# Designing a minibinder for Cmr5

The target is the CRISPR type III-B/RAMP module-associated protein Cmr5 from Acetivibrio mesophilus.

Target sequence: MSRRRVEEMMDRAVDIISEKFSEQGKIPKEMEGYIASFGMSIRQSGLLTATAFYENKNSEKKKNRSNLMLAILDLIKDGQENEEDSLFEYVRKNKDKDLLLKEKIMDAATALKMAMRVFEFNEESMGEE

Starting binder: MMSESDKRRLRRFIRRVVRTFKKHGIDPSRLENRLYLLLVEIFGFTPELDDIFREEFRKSLAS

Backbone model:
């Protein structure tokens, strides 16, 4: 993990969360779990497999998962060259840079995980009693 | 001890985050403590951080 890169991503990560996941400063409670699971999946199964799994259509109605993949893509591209529609396709197209790309994606996931702690989590999501 | 470069980065980060909250209709005061705790994790728990955060956050909130 590059601490400097994570720090450089942080203000943009807050902006992305505010735009894609937040309603009045509250975000879906499941987002923390999705980020943690994605990071572990990269470590255990590799980058291409993890992105394929998170973007797999046979999962279910998971716009929060696909938005997470879009947020990570946005962070690693830093607003440049937005030709690719998905993180999986970006990874596949750039497989000759796998090690660097893996580091950038892990840093982006870390930045999102840290930045989400600034926000309040929506308690009505998975916390029904 | 924070370098002058680190201090400039910290001030810029605080300004941008508060601006982002305002842009999206989020009252920055509501999330102030959470933002502070994140910065402690990034920059360390020091009096220097505390002084800069209080100054810059209040300035950004007012602007």
């Amino acid at each position: 993990m590059s601490r400097r890169r994570v720090e450089e991503m942080m203000d943009r990560a807050v902006d992305i969360i505010s735009e894609k996941f937040s309603e009045q400063g509250k975000i879906p409670k499941e987002m923390e779990g999705y980020i943690a699971s994605f990071g572990m999946s990269i470590r255990q199964s590799g980058l291409l497999t993890a992105t394929a799994f998170y973007e797999n259509k046979n999962s279910e109605k998971k716009k929060n998962r696909s938005n997470l993949m879009l947020a990570i893509l946005d962070l690693i591209k830093d607003g440049q060259e937005n030709e690719e529609d998905s993180l999986f396709e970006y990874v596949r197209k750039n497989k000759d840079k796998d090690l660097l790309l893996k580091e950038k994606i892990m840093d982006a996931a870390t930045a999102l995980k840290m930045a989400m702690r600034v926000f309040e989590f929506n308690e009505e999501s998975m916390g029904e009693e | 001890m924070m370098s002058e470069s680190d201090k400039r980065r910290l001030r810029r980060f605080i300004r941008r985050v508060v601006r982002t909250f305002k842009k999206h209709g989020i009252d920055p005061s509501r999330l102030e403590n959470r933002l502070y705790l994140l910065l402690v994790e990034i920059f360390g728990f020091t009096p220097e951080l505390d002084d800069i955060f209080r100054e810059e956050f209040r300035k950004s909130l007012a602007s």

All structures and binding changes here are computational predictions, not measurements.

## Candidate 1

Problem: In the binder's first two helices, Arg9 pairs with target Glu7, Phe13 contacts Met10 and Asp11, Arg30 bonds to Gln24 and Glu120, and Leu38 touches Met10, Met114 and Val118. What does R9M/F13Y/R30E/L38M do?

Solution: Predicted affinity falls sharply, and no reliable complex emerges. Giving up two salt bridges and placing an acid near target Glu120 may contribute.

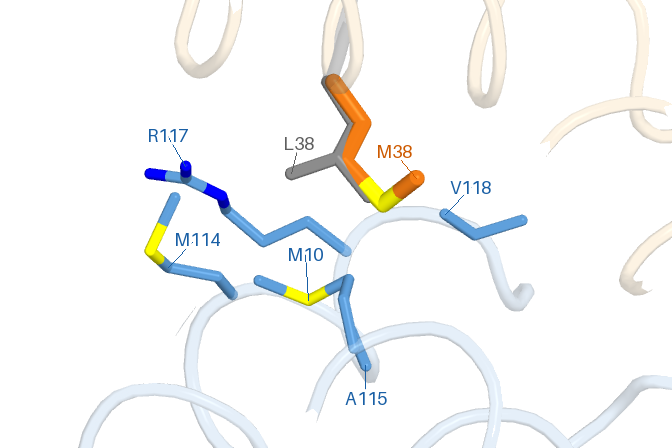
L38M overlaid on the parent's pose near target Met10, Met114 and Val118, with the old side chain gray, the new orange and the target blue. Here and below, any dashes link polar atoms that lie close in one sampled model; the text counts only contacts that most of the models share.

## Candidate 2

Problem: Binder Glu41, in helix 2, touches target Met114 and pairs with Arg117; Leu49, in helix 3, has no lasting contact. How does E41A/L49A fare?

Solution: It ranks better and becomes the parent sequence. Ala41 only grazes target Arg3 and Met114, while binder Phe43 gains Glu7. The salt bridge appears dispensable, though neither replacement is tested alone.

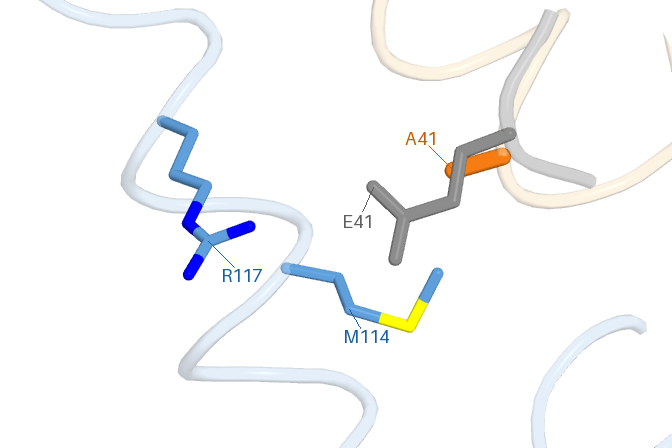
E41A beside target Met114 and Arg117.

## Candidate 3

Problem: In helix 2, binder Leu31 rests on target Glu120 and Ala41 skims Arg3 and Met114. What follows from L31Y/A41W?

Solution: The candidate is predicted to bind far more weakly. Tyr31 hydrogen-bonds to target Gly25 and Glu120, and Trp41 reaches Arg3, Val6 and Met114. However, binder Arg30 loses Gln24 and Phe43 loses Glu7, suggesting that the rings disturb their neighbors.

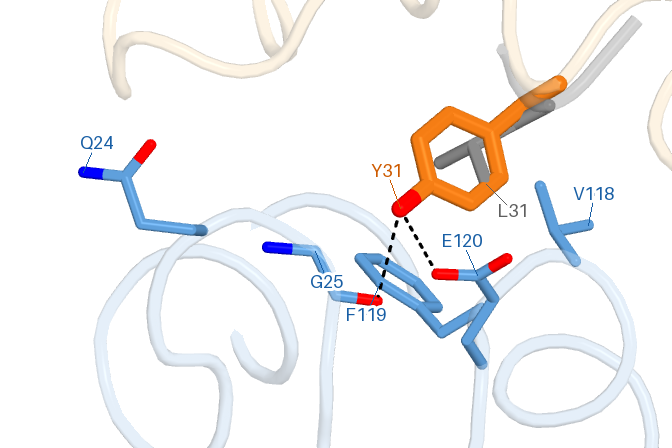
L31Y near target Gly25, Phe119 and Glu120.

## Candidate 4

Problem: Binder Arg16, in helix 1, pairs with target Asp11, and Leu35, in helix 2, brushes Val118. What is the effect of R16V/L35M?

Solution: It is predicted to be strongly deleterious. Val16 touches Asp11 without complementing its charge, and Met35 adds nothing. Binder Arg12 takes over the salt bridge, but packing on target Met10 and Val14 thins, which may matter more.

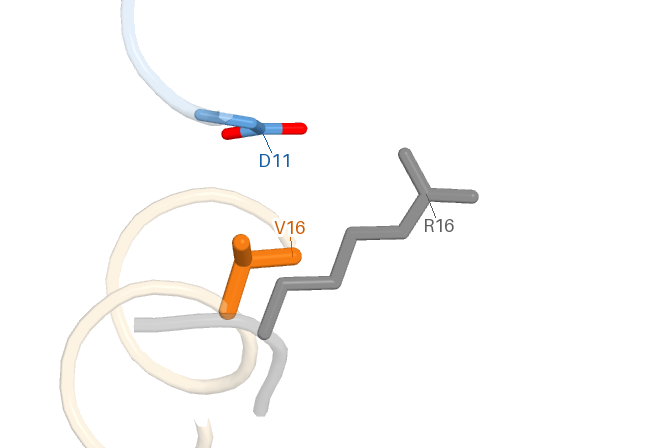
R16V beside target Asp11.

## Candidate 5

Problem: Binder Phe13 and Arg16 meet target Asp11, with Phe13 also on Met10; Arg30 holds Gln24 and Glu120; and Ile42, in helix 2, contacts Arg3, Glu7 and Met10. How does F13R/R16H/R30K/I42L compare?

Solution: Predicted affinity rises, making this the parent sequence. Arg13 pairs with target Asp11, His16 hydrogen-bonds to Asp15 and the Asp11 backbone, and Leu42 adds Met114 while releasing Arg3. Lys30 hardly reaches Glu120. Polar groups facing acids and leucine facing methionines plausibly share the credit.

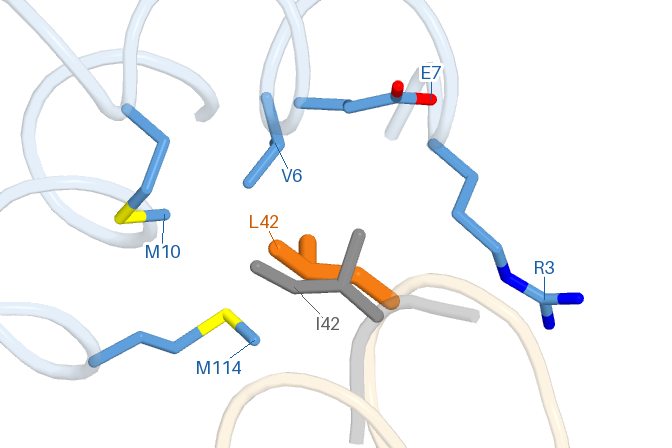
I42L among target Glu7, Met10 and Met114.

## Candidate 6

Problem: Along binder helix 2, Arg34 lies against target Val118 and Glu120, while Leu38, Leu42 and, faintly, Ala41 meet Met114. What happens with R34M/L38F/A41W/L42I?

Solution: It ranks far worse and cannot be placed with confidence. Two new rings may crowd this face.

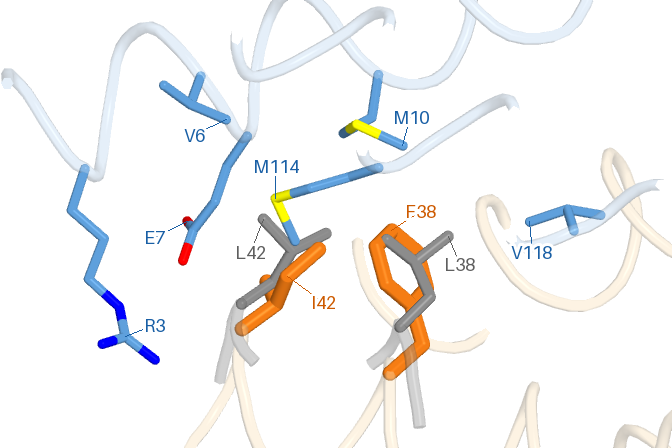
L38F/L42I near target Met10, Met114 and Val118.

## Candidate 7

Problem: Binder Lys30 and Ala41 make only glancing contacts, Arg34 touches target Val118 and Glu120, and Phe43, late in helix 2, touches Glu7. What about K30R/R34H/A41V/F43M?

Solution: Predicted affinity drops steeply. Arg30 regains its bonds and His34 bonds to the target backbone, but Val41 and Met43 contribute little. Helix 1 loses packing on target Glu7, Asp11 and Val14, perhaps outweighing the gains.

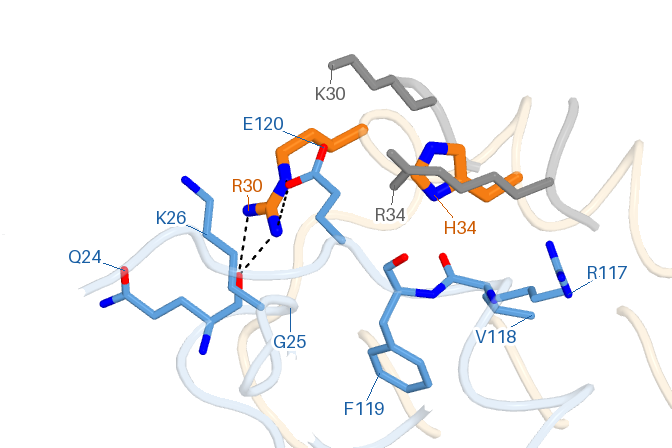
R34H/K30R near target Gln24, Val118, Phe119 and Glu120.

## Candidate 8

Problem: Binder Val17 and Thr20, in helix 1, cover target Val14; Leu38 covers Met10, Met114 and Val118; Phe43 meets Glu7. How does V17M/T20F/L38F/F43K do?

Solution: It is predicted to be very harmful, leaving the binding mode uncertain. Three enlarged side chains may hold the helices off the target.

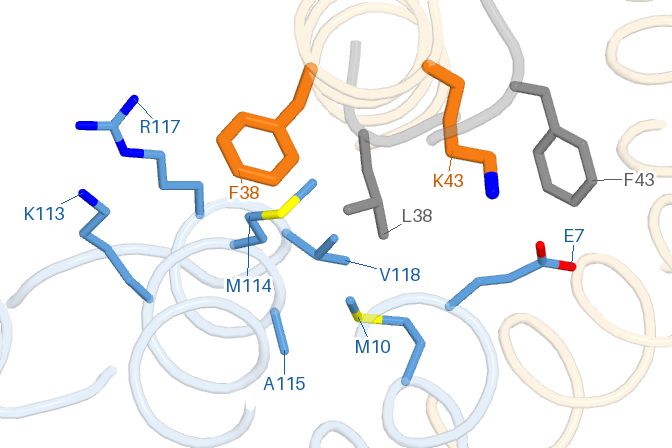
L38F/F43K superimposed on the parent's pose near target Glu7, Met10 and Met114.

## Candidate 9

Problem: Binder Thr20 touches target Val14, and Arg34 touches Val118 and Glu120. What comes of T20R/R34Q?

Solution: Much weaker binding is predicted, with no dependable arrangement. Arginine may suit nonpolar Val14 poorly, and glutamine removes a positive charge near Glu120.

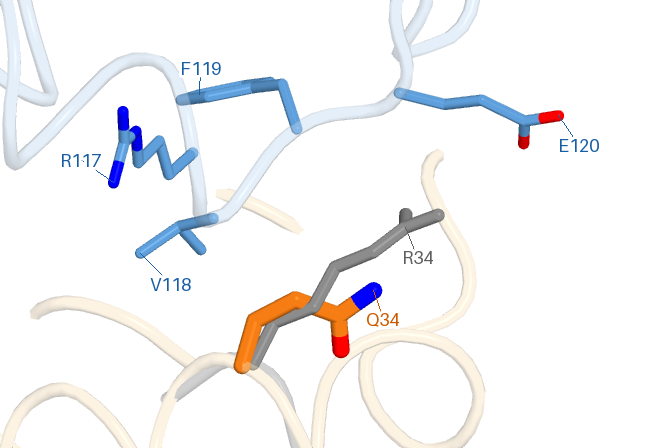
R34Q overlaid on the parent's pose near target Val118 and Glu120.

## Candidate 10

Problem: Binder loop residues Thr46 and Ser63 have no persistent target contacts. Does T46S/S63A matter?

Solution: It is predicted to be neutral, and the parent sequence stays. Both positions remain off the interface, although binder Arg34 gains a salt bridge to target Glu120.

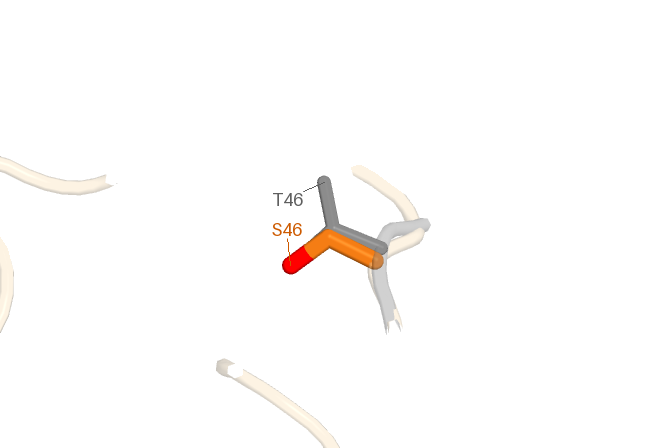
T46S, with no target residue close enough to show.

## Candidate 11

Problem: Binder loop residue Ile26 touches target Gln24, Gly25 and Phe119, and Leu38 sits on Met10, Met114 and Val118. What does I26M/L38V change?

Solution: Predicted affinity holds about level, so the parent sequence is kept. Met26 retains the same partners, and Val38 trades Met10 for Arg117. Staying nonpolar probably preserves enough packing.

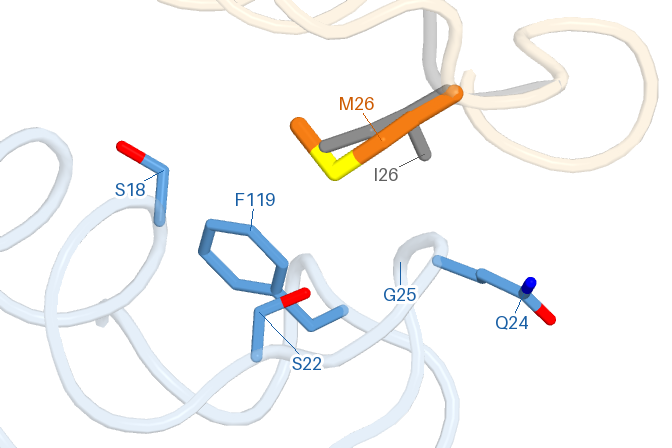
I26M beside target Gln24, Gly25 and Phe119.

## Candidate 12

Problem: Binder Arg13 pairs with target Asp11, His24 in helix 1 hydrogen-bonds to Ser18, Leu38 meets both methionines and Val118, and Phe43 touches Glu7. How does R13H/H24Y/L38W/F43K rank?

Solution: It ranks worse. His13 hydrogen-bonds to Glu7 and Asp11, Lys43 pairs with Glu7, and Trp38 keeps leucine's partners. Losing the Asp11 salt bridge, the Ser18 bond and binder Leu42's contact with Met10 may cost more.

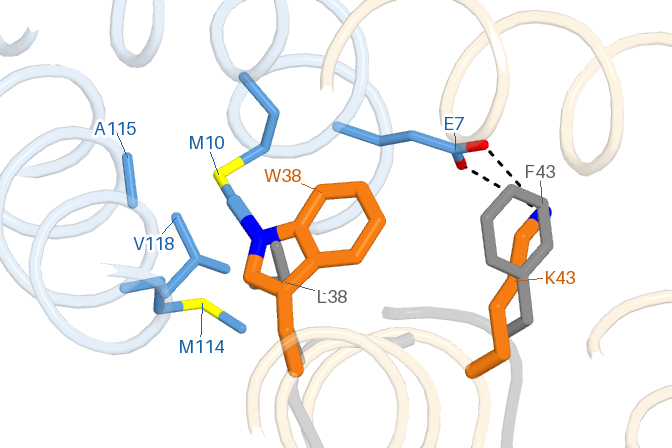
L38W/F43K near target Glu7, Met10, Met114 and Val118.

## Candidate 13

Problem: Binder Arg13 and His16 engage target Asp11, Thr20 meets Val14, and Ile26 meets Gln24, Gly25 and Phe119. What results from R13N/H16K/T20H/I26H?

Solution: The set is predicted to be highly deleterious, and its placement is unresolved. Polar rings may fit poorly against Val14 and Phe119.

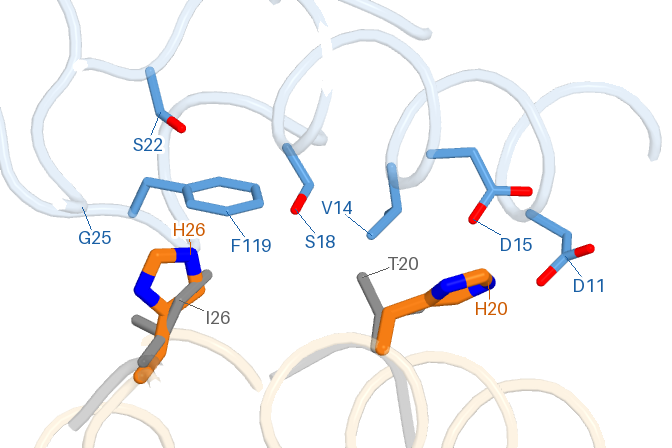
I26H/T20H near target Val14, Gly25 and Phe119.

## Candidate 14

Problem: Binder Arg34 and Leu38 both touch target Val118. What is expected of R34Y/L38S?

Solution: Predicted affinity falls a long way, without a trustworthy complex. Small, polar serine probably leaves the hydrophobic patch uncovered, while tyrosine removes the charge near target Glu120.

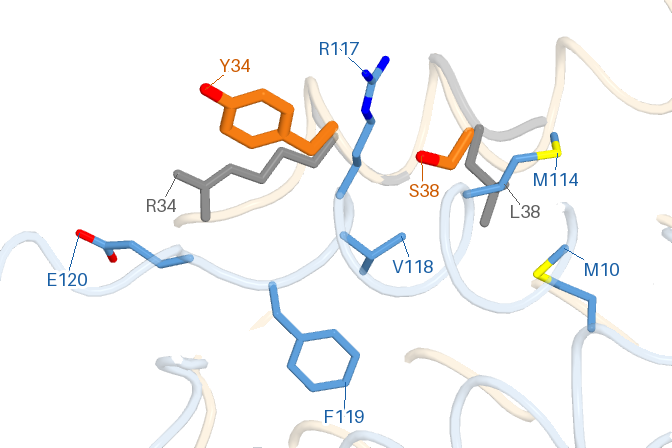
R34Y/L38S superimposed on the parent's pose near target Met114, Val118 and Glu120.

## Candidate 15

Problem: Binder Phe21, in helix 1, contacts target Val118 and Phe119, and Ile26 shares Phe119. How does F21N/I26Y fare?

Solution: It ranks much worse, with no convincing fit. Asparagine likely sacrifices hydrophobic packing that tyrosine in the loop cannot restore.

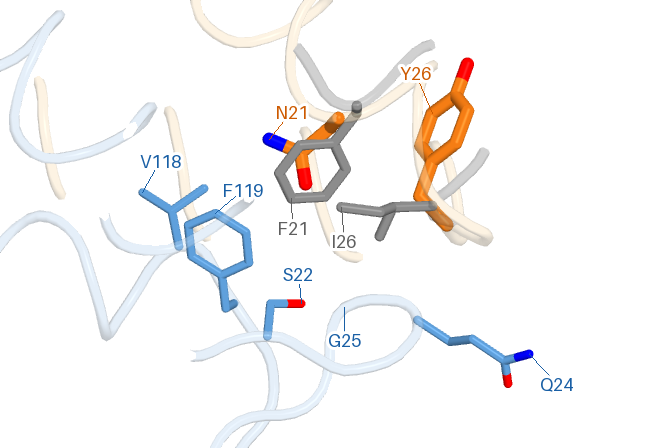
I26Y/F21N overlaid on the parent's pose near target Gly25, Val118 and Phe119.

## Candidate 16

Problem: Binder His24 bonds to target Ser18 and Leu31 grazes Val118; Ser60, in helix 3, and Ser63 lack stable contacts. What does H24K/L31Y/S60T/S63A do?

Solution: It is predicted to bind far more weakly. Lys24 touches Ser18 and Glu19 without the hydrogen bond. Tyr31 bonds to Glu120 and contacts target Phe119, which binder Ile26 loses, possibly through displacement.

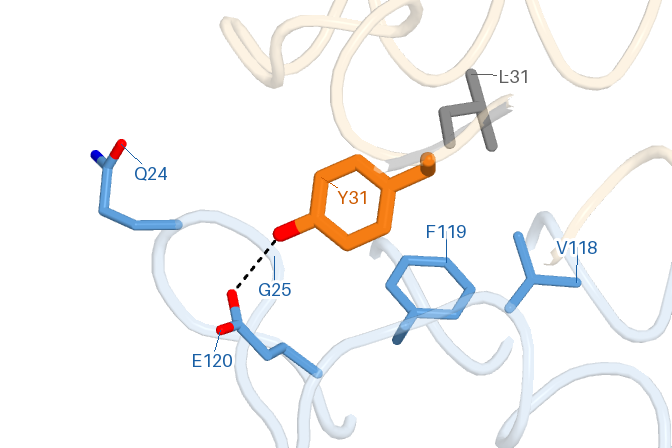
L31Y beside target Val118, Phe119 and Glu120.

## Candidate 17

Problem: Binder His16 hydrogen-bonds to target Asp11 and Asp15, and Phe43 rests on Glu7. What is the outcome of H16Q/F43L?

Solution: Predicted affinity falls heavily. Leu43 keeps Glu7, but Gln16 scarcely reaches Asp11, and neighboring contacts reshuffle. The missing hydrogen bonds are a plausible cause, though not an isolated one.

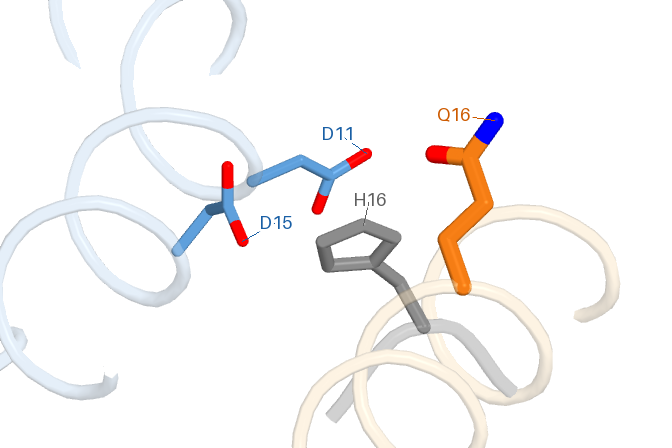
H16Q near target Asp11 and Asp15.

## What the target wants

Candidate 5 is the best overall, carrying F13R/R16H/R30K/E41A/I42L/L49A. It ranks far better than the start, and its interface is predicted with confidence.

Final binder: MMSESDKRRLRRRIRHVVRTFKKHGIDPSKLENRLYLLLVALFGFTPEADDIFREEFRKSLAS

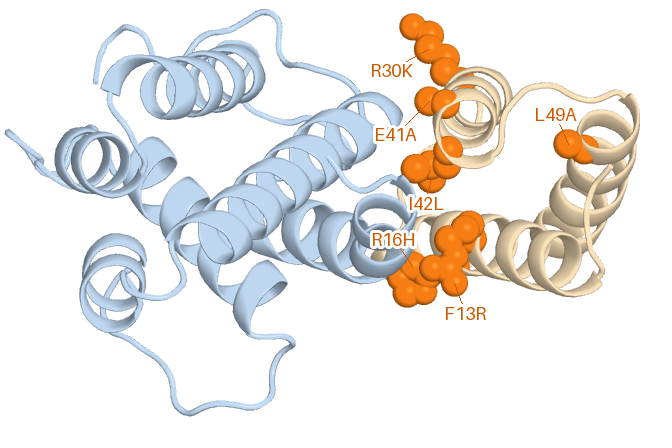
The final complex, with the target pale blue, the binder pale orange and changed side chains as orange spheres.

The predictions favor charged and hydrogen-bonding groups on binder helix 1: Arg9 and Arg13 for target Glu7 and Asp11, His16 for Asp11 and Asp15, and His24 for Ser18.

They also favor close packing on the nonpolar surface: compact binder Val17 and Thr20 on target Val14, Phe21 on Val118 and Phe119, and Leu38 and Leu42 on Met10 and Met114. Binder Ile26 covers target Gly25 and Phe119, Arg34 spans Val118 and Glu120, and Phe43 meets Glu7. Met26 and Val38 are tolerated together.

Because replacements always come in groups, the cautions are tentative. The predictions disfavor rings at binder positions 20, 26, 31, 38 and 41, polar residues at 21 and 38, and replacing His16 or Arg34. A new bond is not enough to raise predicted affinity, and often arrives at the expense of existing packing.